# Mutational analysis of a nanobody against a DUF5615 family PIN-like protein

Target, a DUF5615 family PIN-like protein from the Bacteroidota/Chlorobiota group: MIDFVADESVDFNLISTLRDKNYNVISILEDFSGVSDSKVLGIAAQHNAILLTEDKDFGKLVIRLKFKHSGILLIRLEGMKSYDKTNLFLKTINQHKENMRQNFSVLTSRNLRIRQLNP

Starting nanobody: QVQLQESGGGLVQAGGSLRVSCAASGRTSGLDFYAWFRQAPGKEREFLAAMVSSGRTAYGDSVRGRFTISRDYAKNSVDLQLDGLRPEDTAVYYCAAIEDVDIDDDFSDFQYWGQGTQVTVSS

Here is the predicted structure of the unmutated complex.
Amino acid sequence: MIDFVADESVDFNLISTLRDKNYNVISILEDFSGVSDSKVLGIAAQHNAILLTEDKDFGKLVIRLKFKHSGILLIRLEGMKSYDKTNLFLKTINQHKENMRQNFSVLTSRNLRIRQLNP
Amino acid sequence: QVQLQESGGGLVQAGGSLRVSCAASGRTSGLDFYAWFRQAPGKEREFLAAMVSSGRTAYGDSVRGRFTISRDYAKNSVDLQLDGLRPEDTAVYYCAAIEDVDIDDDFSDFQYWGQGTQVTVSS
């Protein structure tokens, strides 16, 4: 069972942290380098996995064009110290993973927002 | 406030090309996101292409490789180059736009729409 698909924008330390906690993560950089955004979305949907991205423009495309997905988490933690970023990210995943399924979620240093785009 | 006007539609033979343009007027400096859609009679509106102000683009599956979205800064327009046209591409082509907002406060719907330009592809 694949829990997450991380696109090429995701800090690899976040992927490593998830794997250290026994989450199953496909890294697009590792296994599918150079594939299109459409293919990345398809891979995540095929596995019913939450797609992780740090790419704000990709986030805009998904939300505004209502692309089909099984859950997307946009990670906006730029500027945080590595330890604090990793801890907040992991805490968020541990507490809210099931709530992020099928939803578009945005994680900042201040909050996590979870949105149902197609109610 | 903001008005979008499409142009460049017309009649073309299969295999041909057209360039449709979306001119924005009014208070346009805050626009962040443009998209092209089309709608044939009796069908749902179909996404074709989009551009974020940063230059990032996306394309619908049915038109990938045939249509190209671009910005014309001299005309203050967002254009869609339609190549390899087929009769099933016949539709009214619509431009739409969204103002720049924080993605945390983002809208799911486009705020501005043009009235459309007809593209007709004959066999």

The site centred on a helical stretch carrying target Asp57, Lys60, Leu61, Ile63, Arg64 and Leu65. The nanobody's CDR1 loop lay against this stretch, CDR2 reached an acidic patch formed by target Asp37, Asp55 and Asp57, and CDR3 extended to target Leu74, Arg76, Phe104 and Arg115.

All structures and binding changes were computed, not measured. Numbering is sequential along each chain rather than by an antibody scheme, and residues belong to the binder unless marked as the target's. Each mutant was made from and compared with the template, the best design up to that point.

## CDR3 beside the target's arginines

The mutation p.Asp105Asn altered a residue that only grazed target Arg113 and Arg115. With it installed, the nanobody was predicted to be a roughly equivalent binder, and the template was retained. Asn105 hydrogen-bonded to target Arg113, perhaps offsetting the loss of a negative charge.

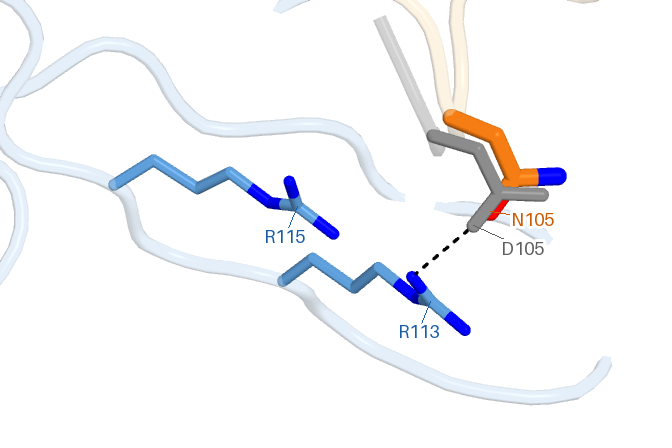
Close-up of p.Asp105Asn, with the old side chain in gray, the new one in orange, and target Arg113 and Arg115 in blue. Dashes in these pictures mark polar contacts in a single prediction; the text counts only contacts that most of the models share.

The same peripheral aspartate was next replaced by histidine. Following p.Asp105His, predicted binding was essentially unaltered, and the template stood. His105 made a backbone hydrogen bond to target Arg115. Both results suggested that this side chain mattered little in the starting design.

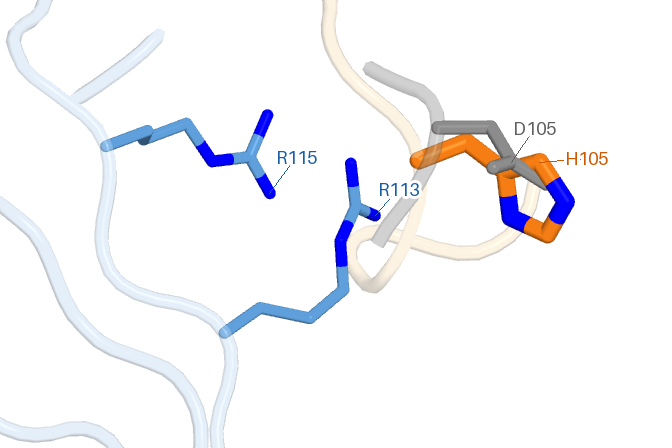
The p.Asp105His mutation beside target Arg113 and Arg115.

## Salt bridges across the three loops

One mutant combined p.Arg56Gln, p.Asp102Leu, p.Asp104Pro and p.Asp109Glu. Arg56 had formed salt bridges with target Asp37 and Asp55, as had Asp102 and Asp104 with target Arg76. Asp104 also had a backbone hydrogen bond to target Arg115, while Asp109 skirted target Lys66. The computed consequence for complex formation was a large loss. No reliable pose emerged, but removing several charge pairs while constraining the backbone with proline was a plausible cause.

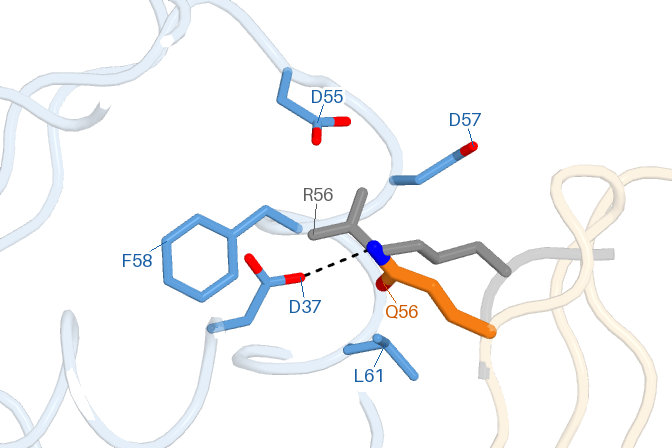
The p.Arg56Gln mutation near target Asp37, Asp55, Asp57 and Phe58.

In CDR1, p.Asp32Asn neutralised an aspartate that paired with target Lys60 and Arg64. When this mutation was made, the nanobody was expected to bind worse. The position of Asn32 was uncertain, but because asparagine is nearly the same size as aspartate, the lost charge was probably responsible.

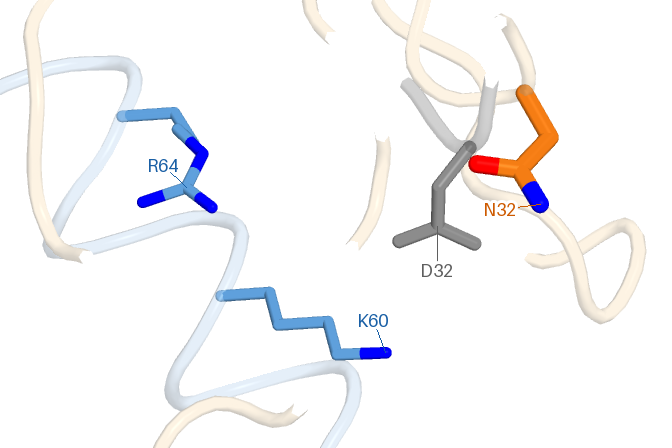
The p.Asp32Asn mutation with target Lys60 and Arg64.

In CDR2, p.Arg56Ile replaced the arginine that bridged target Asp37 and Asp55 and rested on target Asp57 and Phe58. The complex was predicted to form less readily. Of those partners, Ile56 kept only target Asp57, and the backbone hydrogen bond from Ile103 to target Arg115 also disappeared. A branched hydrocarbon seemed poorly suited to this acidic patch.

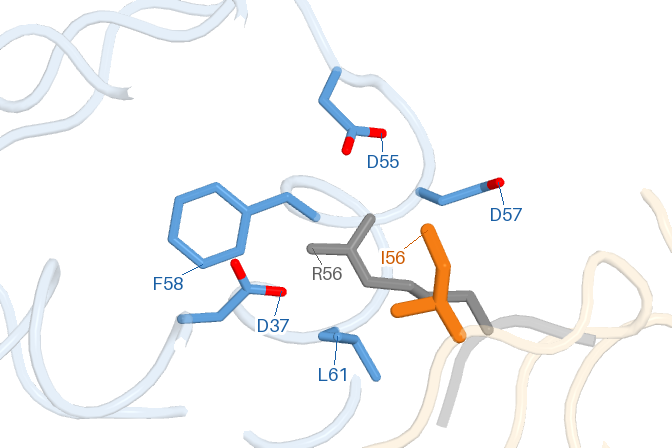
The p.Arg56Ile mutation facing target Asp37, Asp55, Asp57 and Phe58.

The mutations p.Arg56Ser, p.Ala58Ser, p.Asp104Lys and p.Phe107Leu came together. They replaced the salt-bridging Arg56 and Asp104, along with Ala58, which lay on target Leu61, and Phe107, which brushed target Arg64. With these installed, the nanobody was modelled as an about equal binder and was not carried forward.

Ser56 hydrogen-bonded to target Asp57, Ser58 stayed on target Leu61, and Leu107 met target Arg115. Lys104 touched target Val106 and kept the backbone bond to target Arg115. The salt bridges at positions 56 and 104 thus appeared dispensable in this combination, possibly because the new contacts compensated.

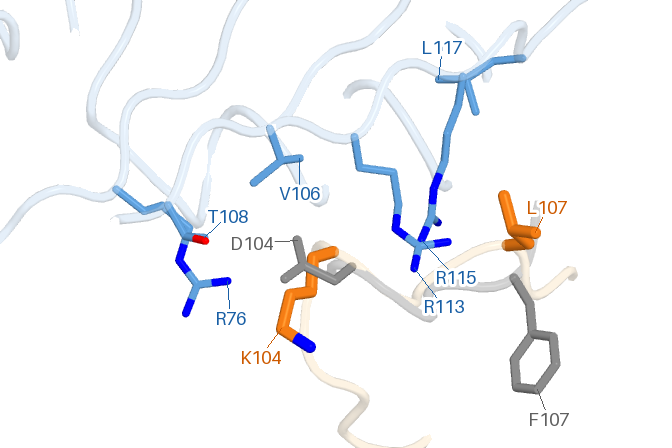
The p.Asp104Lys and p.Phe107Leu mutations near target Arg76, Val106 and Arg115.

Another mutant carried p.Thr57Val, p.Asp102Trp, p.Phe107Asp and p.Asp109Trp. Asp102 had paired with target Arg76, whereas Thr57, Phe107 and Asp109 had only marginal contact with target Leu61, Arg64 and Lys66, respectively. Following these mutations, predicted binding was greatly reduced. No dependable pose was available to explain why, although bulky tryptophans may have fitted badly where small acids had faced basic residues.

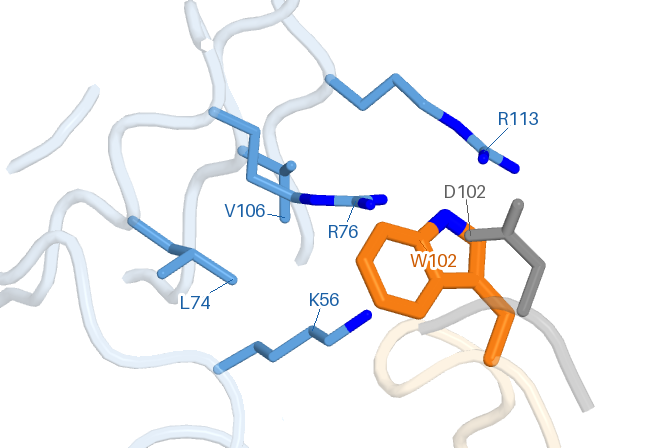
The p.Asp102Trp mutation among target Lys56, Leu74, Arg76 and Arg113.

## The central helix and the acidic patch

The set p.Phe33Ile, p.Ile98Val, p.Val101Phe and p.Ser108Gly surrounded target Arg64. Phe33 had covered target Lys60, Leu61, Arg64 and Leu65. Ile98 had leaned on that arginine, which Val101 and Ser108 scarcely reached. The computed effect on complex formation was a gain, and this mutant became the template.

Ile33 kept the old contacts except target Leu65, and Val98 remained on target Arg64. Phe101 lay against target Lys60 and Arg64, and Gly108 made a backbone hydrogen bond to the latter. Elsewhere, Phe107 settled on target Ile63 and Arg115, and Asp61 bonded to target Ser38, while Ala50 and Ala58 lost their packing. An aromatic ring can cover the long stems of basic residues, and glycine may have let the loop approach, but no mutation was tested alone.

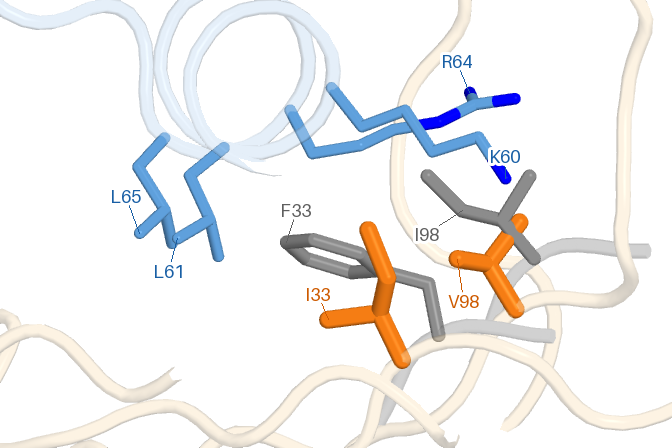
The p.Phe33Ile and p.Ile98Val mutations against target Lys60, Leu61, Arg64 and Leu65.

The mutation p.Ser54Arg replaced a CDR2 serine that hydrogen-bonded to target Asp57. Once it was made, the nanobody was expected to bind worse. Arg54 formed a salt bridge with that aspartate but also came close to target Lys60, so repulsion may have outweighed the new pairing.

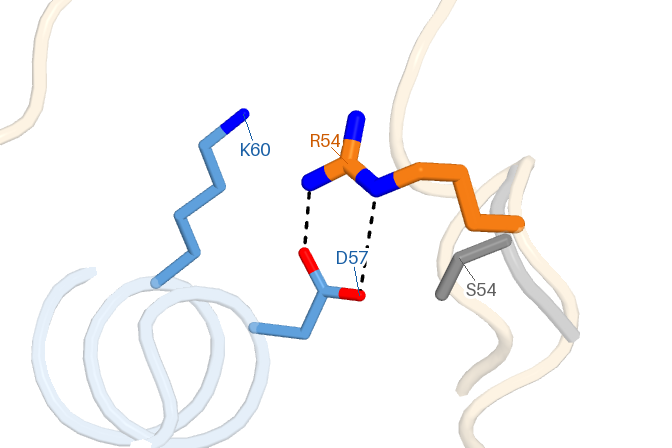
The p.Ser54Arg mutation beside target Asp57 and Lys60.

Next came p.Val52Ile, p.Arg56Leu, p.Phe101Leu and p.Asp106Gly. Val52 had rested on target Asp57 and Leu61, Arg56 on the acidic patch, and Phe101 on target Lys60 and Arg64, while Asp106 grazed target Arg115. The complex was predicted to form far less readily. Its geometry was uncertain, leaving the lost charge at 56 and the lost ring at 101 as possible but unconfirmed causes.

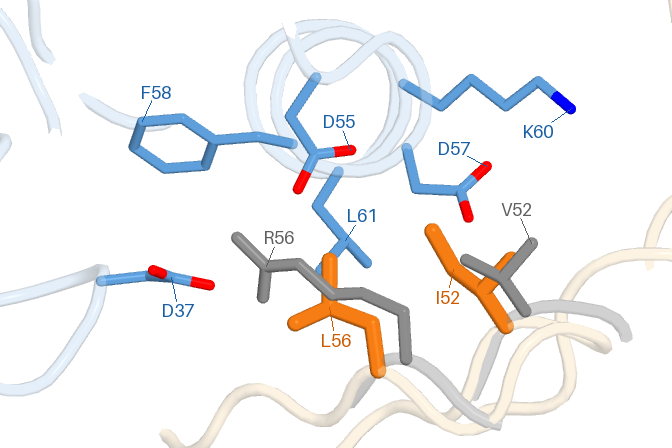
The p.Arg56Leu and p.Val52Ile mutations near target Asp37, Asp55, Asp57 and Leu61.

## The strand surface and neighbouring contacts

The mutation p.Asp104Glu lengthened a residue that paired with target Arg76 and had backbone hydrogen bonds to target Arg113 and Arg115. With it installed, the nanobody was predicted to be a superior binder and became the template. Glu104 kept the salt bridge and the bond to target Arg115, though not to target Arg113, and gained packing against target Val106. Phe101 also reached target Ile63. The extra methylene probably added nonpolar contact without sacrificing the charge pair.

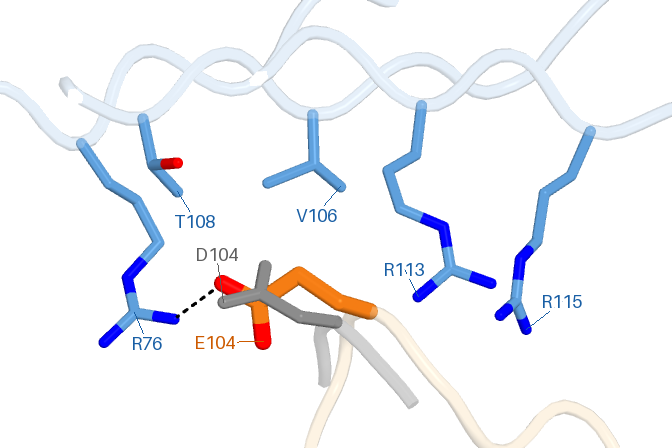
The p.Asp104Glu mutation with target Arg76, Val106, Arg113 and Arg115.

A further mutant joined p.Tyr34Met, p.Thr57Ile, p.Ile103Val and p.Gln111Glu. Ile103 had nestled among target Gly59, Lys60, Ile63, Leu74 and Phe104. Thr57 had brushed target Asp37 and Leu61, and Tyr34 and Gln111 had no persistent contact. Following these mutations, predicted binding was enhanced, and all four entered the template.

Val103 retained target Lys60, Ile63 and Leu74, Ile57 remained marginal, and Met34 and Glu111 stayed off the interface. Asp106 gained a backbone hydrogen bond to target Arg64 as Glu104 lost its own to target Arg115. CDR3 may have reseated, but the contacts did not clearly explain the gain.

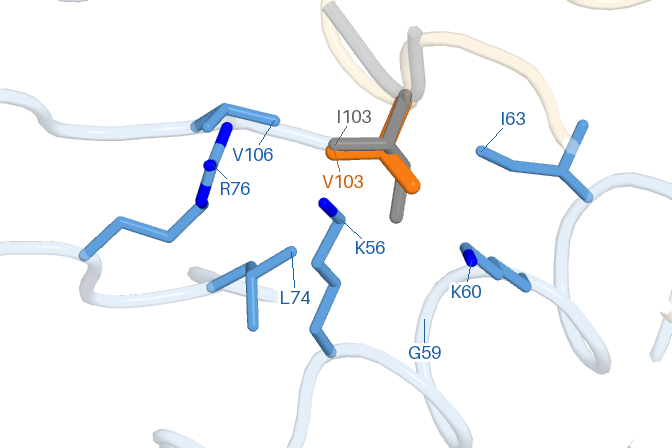
The p.Ile103Val mutation among target Gly59, Lys60, Ile63 and Leu74.

## The loops along the helix

The mutation p.Ser54His revisited the serine bonded to target Asp57. Its computed consequence for complex formation was a loss. His54 hardly reached the aspartate, and the backbone bond between Asp106 and target Arg64 disappeared. Together with the arginine result, this suggested that a small hydrogen-bonding side chain suited position 54.

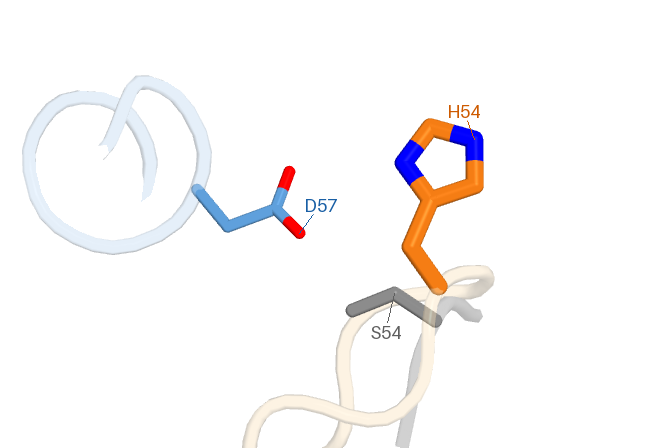
The p.Ser54His mutation beside target Asp57.

Within CDR3, p.Asp102Asn, p.Val103Ser, p.Asp106Thr and p.Gly108Ser were combined. Asp102 by now only grazed target Arg76, and Val103 lay on target Lys60, Ile63 and Leu74. Asp106 and Gly108 had backbone bonds to target Arg64, with Asp106 adding a salt bridge. When these mutations were made, the nanobody was expected to bind far worse.

Asn102 and Ser103 had no lasting contacts, Thr106 had only faint ones, and Phe101 and Glu104 lost some packing. Ser108 still bonded to target Arg64, so the loss of nonpolar contact at 103 and of charge at 106 seemed the likelier causes.

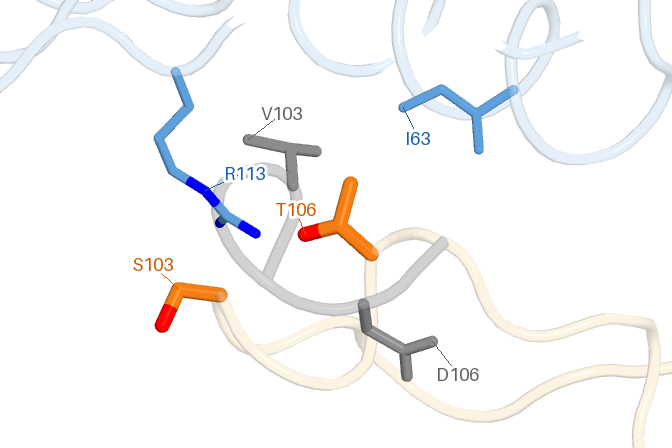
The p.Val103Ser and p.Asp106Thr mutations near target Ile63 and Arg113, with the old binder laid onto the new pose.

The mutations p.Phe101Tyr, p.Asp106Phe, p.Phe107Ala and p.Phe110Ser redistributed the aromatic residues of CDR3. Phe101 had covered target Lys60, Ile63 and Arg64, and Asp106 had paired with that arginine. Phe107 had contacted target Ile63, Phe104, Arg115 and Leu117, and Phe110 had lain on target Arg64 and Leu65. The complex was predicted to form much less readily.

Tyr101 kept only target Arg64, while Ala107 and Ser110 disengaged. Phe106 found target Phe104 and Arg115, and Ile33 and Ala35 gained helix contacts, but these apparently could not replace the lost aromatic packing and salt bridges, including that between Asp105 and target Arg113.

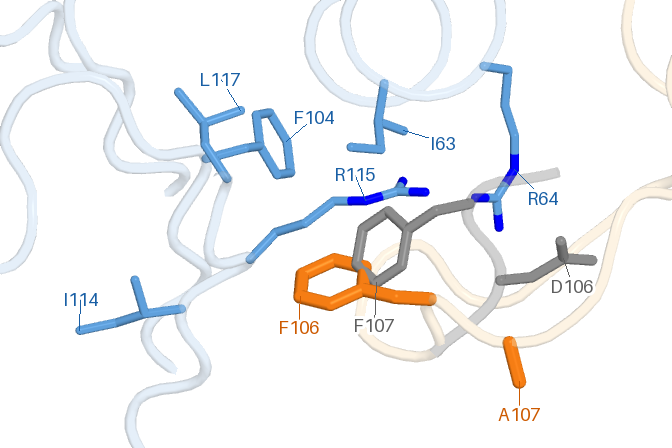
The p.Asp106Phe and p.Phe107Ala mutations near target Ile63, Arg64, Phe104 and Arg115.

The set p.Ile33Phe, p.Val98Ile, p.Phe101Val and p.Gly108Ser restored four starting residues. In the template, Ile33 touched target Lys60 and Leu61, and the other three all engaged target Arg64. With the reversions installed, the nanobody was predicted to be a far inferior binder.

Phe33 and Ile98 both lay against the helix, but Val101 and Ser108 made only glancing contact, and Asp106 lost its backbone bond to target Arg64. Asp102 regained its salt bridge with target Arg76. The result supported the value of the earlier four mutations as a group, probably through closer engagement of the helix.

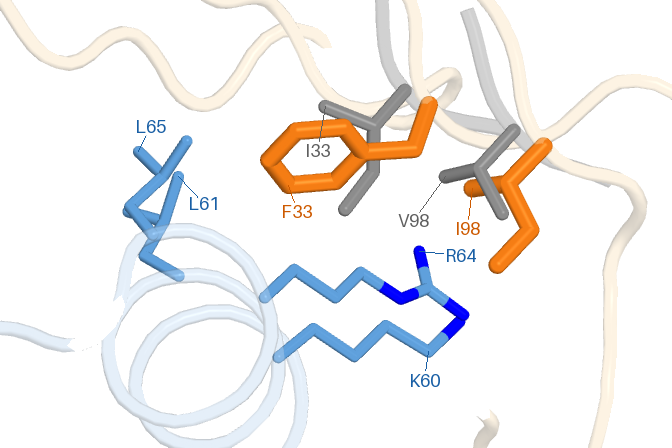
The p.Ile33Phe and p.Val98Ile mutations against target Lys60, Leu61, Arg64 and Leu65.

## The interface as a whole

The best design carried p.Phe33Ile, p.Tyr34Met, p.Thr57Ile, p.Ile98Val, p.Val101Phe, p.Ile103Val, p.Asp104Glu, p.Ser108Gly and p.Gln111Glu. It was predicted to bind far better than the starting nanobody, and its interface was modelled with confidence.

Final sequence: QVQLQESGGGLVQAGGSLRVSCAASGRTSGLDIMAWFRQAPGKEREFLAAMVSSGRIAYGDSVRGRFTISRDYAKNSVDLQLDGLRPEDTAVYYCAAVEDFDVEDDFGDFEYWGQGTQVTVSS

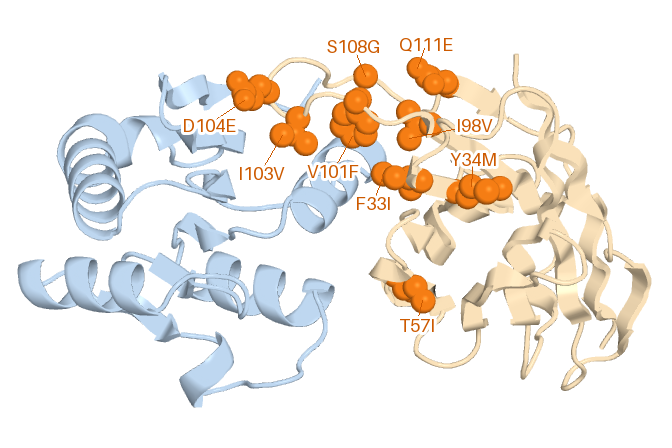
The final complex, with the target in pale blue, the binder in pale orange, and side chains that differ from the start as orange spheres.

The predictions favored a binder that covered the helix from target Lys60 to Leu65 with nonpolar side chains: aromatic at 101, 107 and 110, and aliphatic at 33, 98 and 103. Glycine at 108 accompanied close backbone contact with target Arg64. Most of this evidence came from combined mutations.

They also favored complementary charges around that core, with Asp32 at target Lys60, Asp106 at target Arg64, and glutamate rather than aspartate at 104 for target Arg76. The acidic patch was best served by a small Ser54 and by Arg56, although serine at 56 was tolerated in one combination. The changes to avoid, by these predictions, were neutralising Asp32, enlarging Ser54, placing a hydrocarbon at 56, and stripping CDR3 of several nonpolar or acidic contacts at once.